The target was an archaeal FUZ/MON1/HPS1 first Longin domain-containing protein.

Target sequence: MEPLKVIEEEPILLIIMDNSGATYFNHIFIANWDHSDLFSSFMSAFNTFMDEIFSKSIDRIRVGENTILINPVESFLACYVIKGQSYPALQKLTRFTEAIRENTKVWNALKKSTKTIEMLELDKHPALKAVINEIFS

Starting minibinder sequence: NREVKIILELLKALYDLFSAFFGPGNEPKSFEITFKDDDGEETLVRVEVEDGFEAGVERIYDVIERRRQ

Computed backbone of the complex, before any changes:
Amino acid sequence: MEPLKVIEEEPILLIIMDNSGATYFNHIFIANWDHSDLFSSFMSAFNTFMDEIFSKSIDRIRVGENTILINPVESFLACYVIKGQSYPALQKLTRFTEAIRENTKVWNALKKSTKTIEMLELDKHPALKAVINEIFS
Amino acid sequence: NREVKIILELLKALYDLFSAFFGPGNEPKSFEITFKDDDGEETLVRVEVEDGFEAGVERIYDVIERRRQ
Repeated sequence: MEPLKVIEEEPILLIIMDNSGATYFNHIFIANWDHSDLFSSFMSAFNTFMDEIFSKSIDRIRVGENTILINPVESFLACYVIKGQSYPALQKLTRFTEAIRENTKVWNALKKSTKTIEMLELDKHPALKAVINEIFS
Repeated sequence: NREVKIILELLKALYDLFSAFFGPGNEPKSFEITFKDDDGEETLVRVEVEDGFEAGVERIYDVIERRRQ
């Protein structure tokens, strides 16, 4: 018996930034992505502009075959960039943002990183690494 | 109008970012932006690159401005 086929996204990037454009976490799924800081600066500017001027938030942007899923988490912005379908990916991003808010170790590390302006590294944050492995493996 | 110009610059930057990453011949042909207002209502706006960024930005602005009125 064939297993049920679940159509999932092709992941590109998972990133946490603030409204200034600073990157606090990135997890790169494709080997040649090197645009995270530029992406964070762009997304924060776009989202902040739309929110402040028009009281609108950007929920998602489709760019050709790629989708940028956007979920605010308090003062942070979490983005999941994919190729393909957005519904399974939206569930993953939602689980991720809930997990980082609910996991005290991860949340405190993220808040502390805003003071040091240092990115979170998975090797130094086992709780975050566990969240990533659980949701995006 | 200044707001239109800012939106135009942001869309062009997004196009440039994805074009640079995926390389020649793989440039985006369209954008589809979903906005959410304070009430949680969603608005979807589609922009075709072949129609020009200016036309697409005007469409985005018109949709957003209509909701403010």

All structures and binding effects described here were predicted by computation, and none was measured.

The first mutant carried F35L, in the binder's first strand, and its predicted binding was essentially unchanged. Leucine lay against the target's M50, K56 and I58, as phenylalanine had, which suggested that this patch did not require an aromatic ring. The starting design remained the parent.

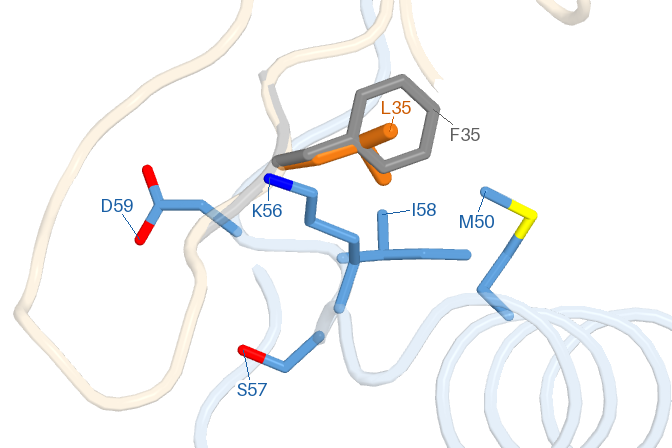
F35L beside target M50 and K56 to D59, with the old side chain in gray, the new one in orange and target residues in blue. The close-ups each come from a single predicted structure, whose polar contacts are dashed; some don't hold up in repeat predictions, and the text doesn't count them.

A13L, in the first helix, also left predicted affinity about where it was. Alanine already reached the target's F42, and the larger leucine found no additional partner. The swap was not kept.

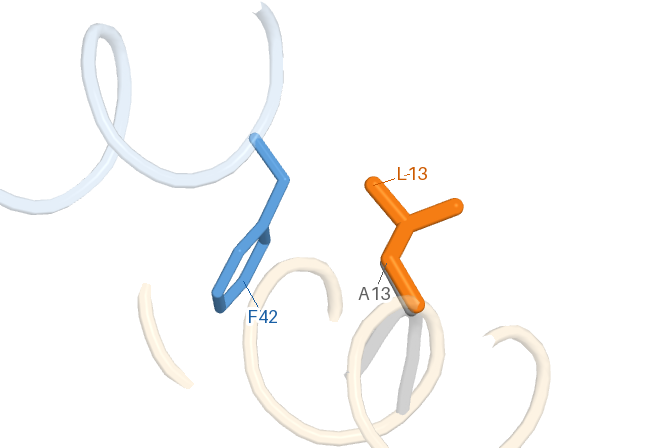
A13L beside target F42.

With F31W, in the first strand, predicted binding was reduced. Tryptophan retained the phenylalanine's contact with target V63 and added I61, but binder L14 lost both of those residues, and binder L10 lost target F42. The bulkier ring may have gained its contact at the expense of the helix's packing.

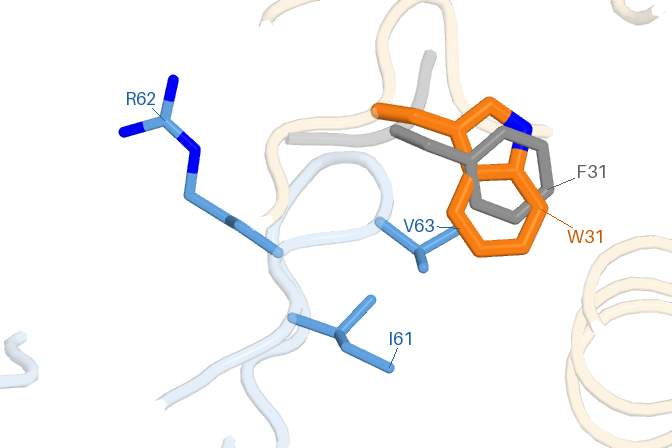
F31W with target I61, R62 and V63.

The first-helix swap I7Y made no appreciable difference to predicted affinity. Isoleucine had touched target F49 and F54, whereas tyrosine touched F49 and I53. Nearby, binder R2 gained a salt bridge to target E52, but binder E3, L14 and L17 each lost some packing. Gains and losses may have cancelled, and the parent stayed the same.

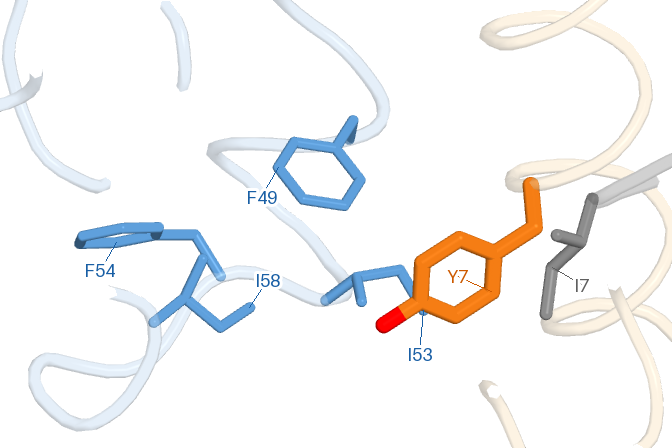
I7Y among target F49, I53, F54 and I58.

E3L, near the start of the first helix, increased predicted affinity. Glutamate had rested against the target's hydrophobic I53 and F54, while leucine only grazed E52. Binder R2 formed a salt bridge with that E52, and binder I6 settled against target T48 and E52. Since I7Y had produced these same contacts without benefit, the gain may have owed more to removing a negative charge from a nonpolar patch beside an acidic residue. This mutant became the parent.

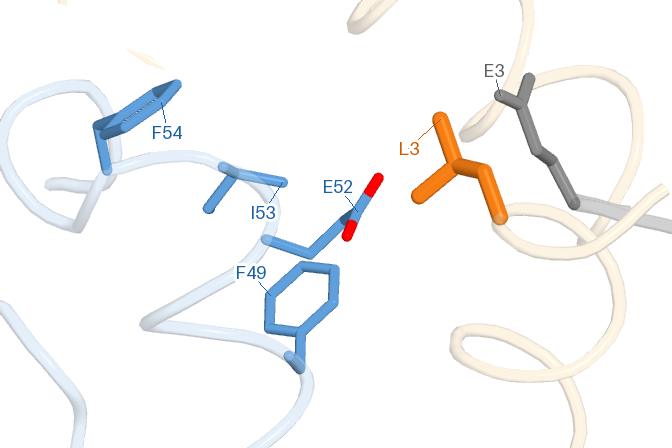
E3L with target F49, E52, I53 and F54.

The charge reversal E32R, in the first strand, decreased predicted affinity. In the parent, glutamate joined target R62 through both backbone hydrogen bonding and a salt bridge. Arginine preserved the backbone pairing but brought its own positive charge close to R62, probably turning attraction into repulsion. The bridge from binder R2 to target E52 also disappeared.

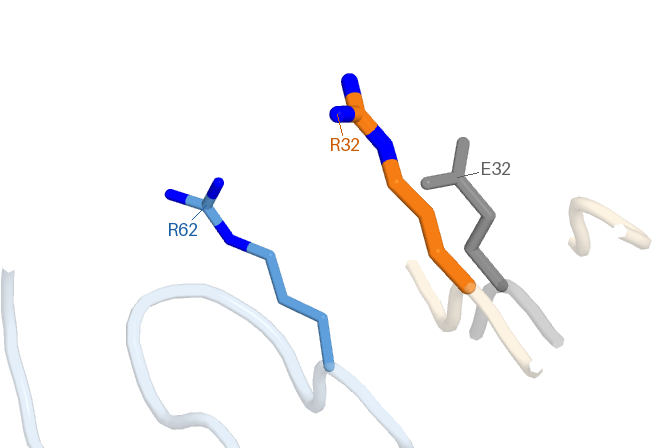
E32R beside target R62.

The next mutant combined E32K and I33Q in the first strand with E42D in the second. Predicted binding was greatly reduced. In the parent, binder E32 and E42 had formed salt bridges with target R62 and R60 respectively, and binder I33 had nestled against target I58 and I61. The mutant could not be placed reliably on the target, so its contacts were unknown. A reversed charge, a polar group in a hydrophobic site and a shortened acid could each have contributed.

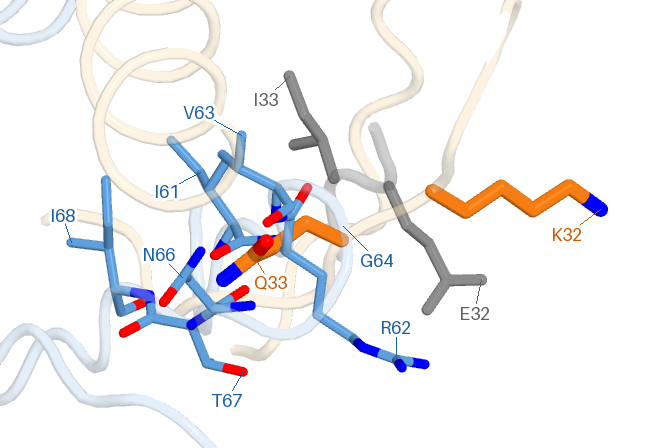
E32K and I33Q overlaid on the parent's pose, with target I61 to G64 and N66 to I68.

E9Y, L10S and A20L, made together in the first helix, reduced predicted binding. The binder shifted, and serine at position 10 kept target F46 but lost F49. Tyrosine at position 9 found no lasting partner where glutamate had brushed target A45, and leucine at position 20 only skimmed target H35, against which alanine had packed. Losing a leucine from an aromatic patch was a plausible cause, although no swap was tested alone.

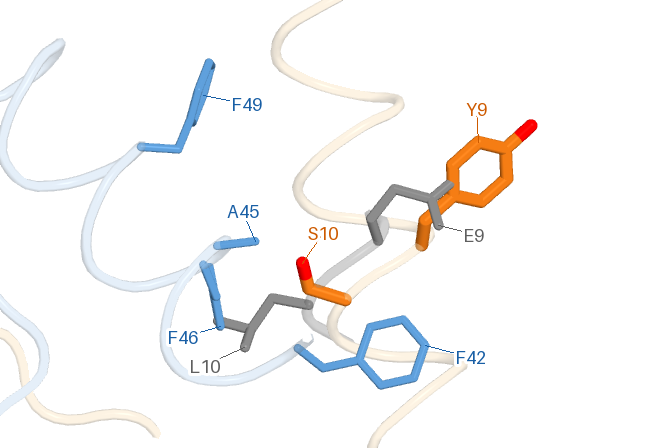
L10S and E9Y with target F42, A45, F46 and F49.

Shortening a first-strand side chain with I33V lowered predicted affinity. Valine still met target I61 but no longer reached I58, and the binder moved on the target. The extra carbon of isoleucine apparently helped to seat the strand.

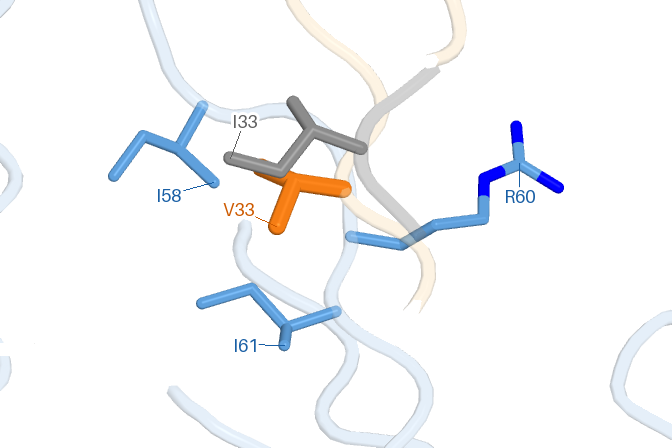
I33V with target I58, R60 and I61.

After a similar shortening in the first helix, L17V, predicted binding was practically unchanged. Valine touched target W33, L38 and F42 just as leucine had, so the smaller hydrophobic group seemed sufficient here. The parent kept its leucine.

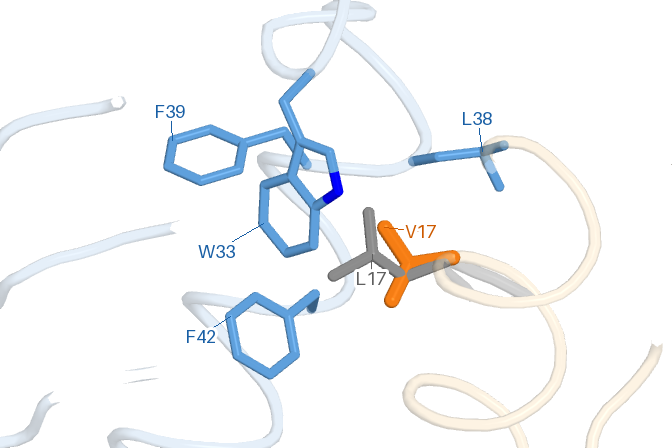
L17V among target W33, L38, F39 and F42.

For R2T, at the beginning of the first helix, predicted affinity decreased. Arginine's salt bridge with target E52 was gone, and threonine made no consistent contact in its place. Binder L3 gained packing on target F49, I53 and F54, while binder I6 lost target T48 and E52. The charge pair may have helped to position this end of the helix.

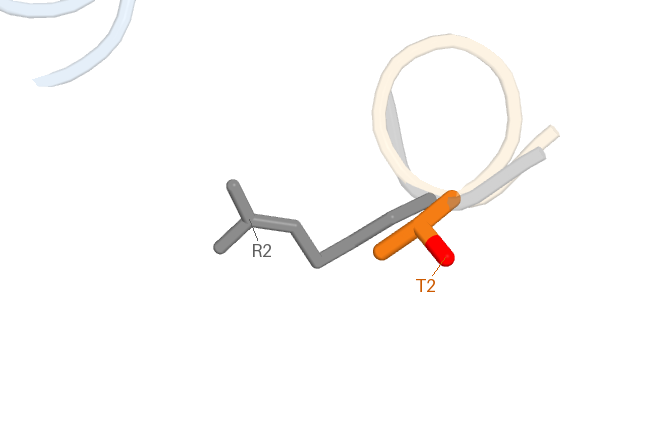
R2T with the parent overlaid on the mutant's pose and no target residue near enough to be drawn.

Another mutant joined E9D in the first helix, F35L in the first strand and R67L in the second helix, and its predicted binding was reduced. Position 9 still brushed target A45, position 35 still met I58, and position 67 lightly touched K56 as well as S57. Binder I33 lost target I58, as it had with I33V, but these small changes did not clearly explain the result or single out a swap.

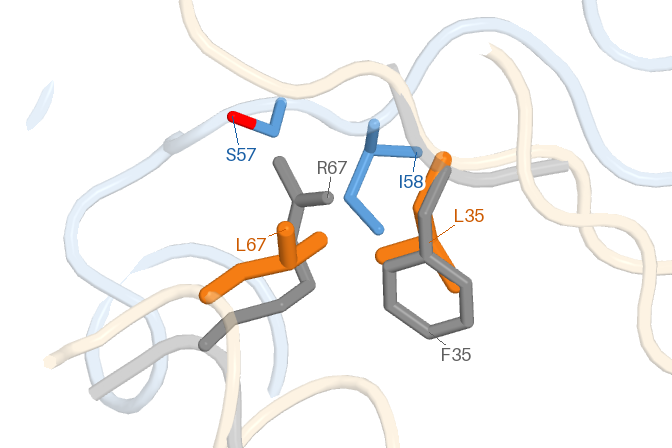
F35L and R67L beside target S57 and I58.

F21I, toward the end of the first helix, improved predicted binding. Phenylalanine had contacted target I12, I30 and W33, whereas isoleucine retained only W33. The contacts offered no clear reason for the gain, though a smaller side chain may have been easier to accommodate. The new parent carried E3L and F21I.

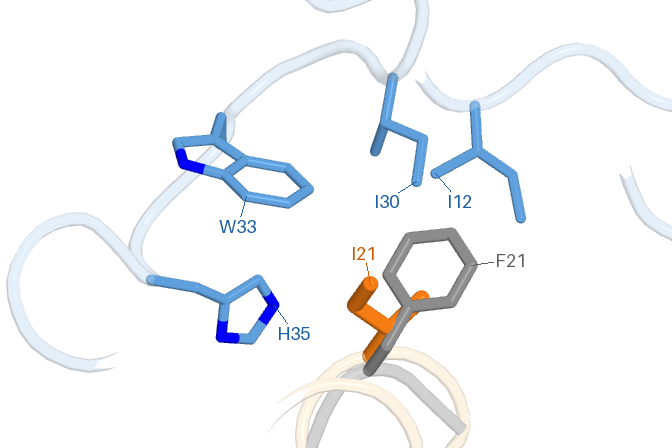
F21I with target I12, I30, W33 and H35.

When I6H and A13D in the first helix were combined with F35L in the first strand, predicted affinity fell sharply. Isoleucine at position 6 had spanned target T48, F49 and E52, but histidine kept only T48. Aspartate at position 13 touched target S41 and set a charge against F42, alanine's nonpolar partner. Position 35 moved from target I58 to S57. Because F35L alone had been tolerated in the starting design, the two polar helix swaps were the likelier causes, though neither was isolated.

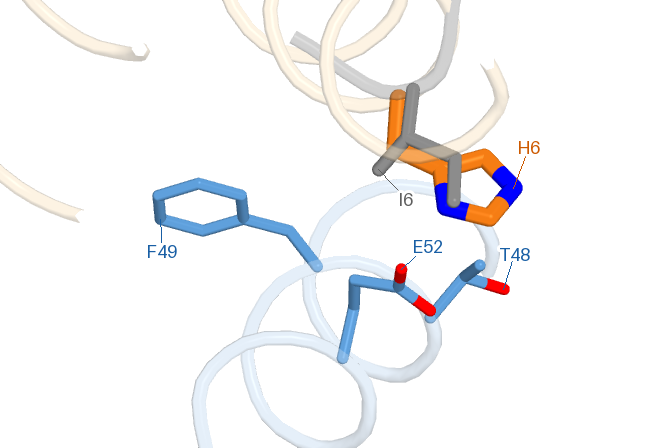
I6H with target T48, F49 and E52.

F22E at the end of the first helix, F31I in the first strand and V57A in the second helix together increased predicted affinity. Phenylalanine at position 22 had lain against target I12, N66 and K83. Glutamate gave up I12 but formed a hydrogen bond to N66 and a salt bridge with K83, a seemingly better match for this polar site. Isoleucine at position 31 maintained the contact with target V63, and position 57 had no stable target contact before or after. The benefit could not be assigned to any one swap, and all three passed into the parent.

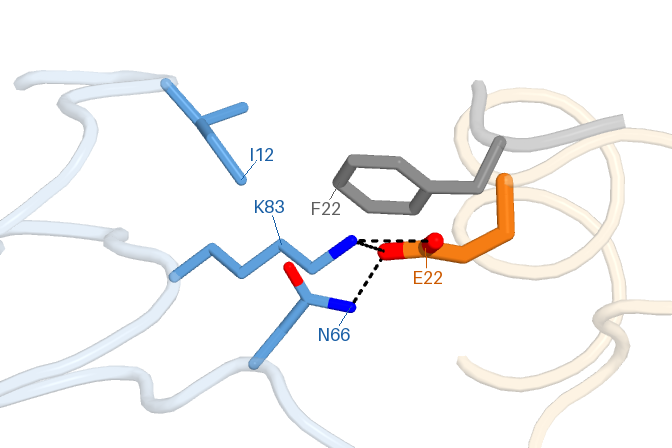
F22E with target I12, N66 and K83.

R46H, in the second strand, left predicted binding much the same. Arginine had stood near the like-charged target R62, and histidine made no persistent contact with the target. Any repulsion relieved was presumably minor, and the swap was not adopted.

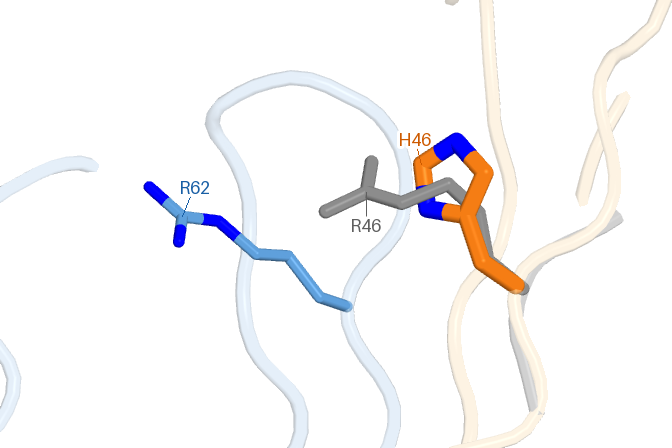
R46H near target R62.

The best design overall therefore carried E3L, F21I, F22E, F31I and V57A. Its interface was modelled with confidence, and its predicted binding was greatly improved over the start.

Final minibinder sequence: NRLVKIILELLKALYDLFSAIEGPGNEPKSIEITFKDDDGEETLVRVEVEDGFEAGAERIYDVIERRRQ

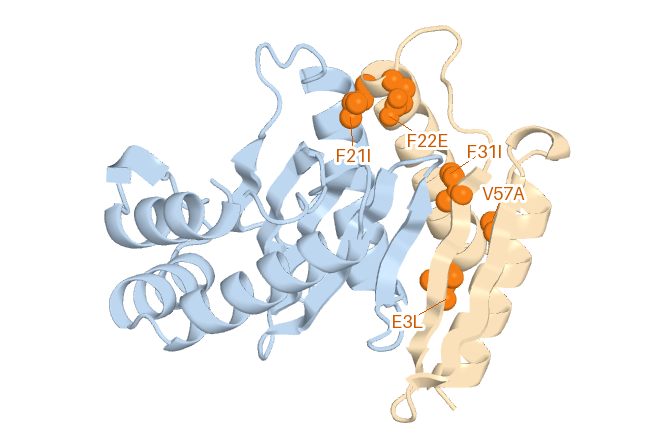
The whole final complex, with the target in pale blue, the binder in pale orange and side chains that differ from the start as orange spheres.

Against this target, the predictions favored a hydrophobic helix face alongside a strand paired with the target's backbone. On the helix, binder I6, I7, L10, A13, L14 and L17 covered a largely nonpolar surface built around target F42, F46, F49 and I53, while binder F18 reached target V63 and V81. On the strand, binder S30, E32, T34 and K36 supplied backbone hydrogen bonds along target S57 to G64, with hydrophobic side chains at positions 31, 33 and 35 between them. Fit appeared to matter more than bulk: isoleucine was preferred to phenylalanine at binder position 21 and to valine at 33, while positions 13, 17 and 35 each tolerated another nonpolar size.

Around this core, the predictions favored complementary charges, with binder R2 facing target E52 and binder E32 facing target R62. The best design also paired its E22 with target K83 and its E42 with target R60, although neither pair was tested alone, and it had leucine in place of an acid at position 3. The changes to avoid were a positive charge at binder position 32, tryptophan at 31 and loss of the arginine at 2. On the weaker evidence of combined swaps, the predictions also disfavored polar or charged side chains at binder positions 6, 10, 13 and 33.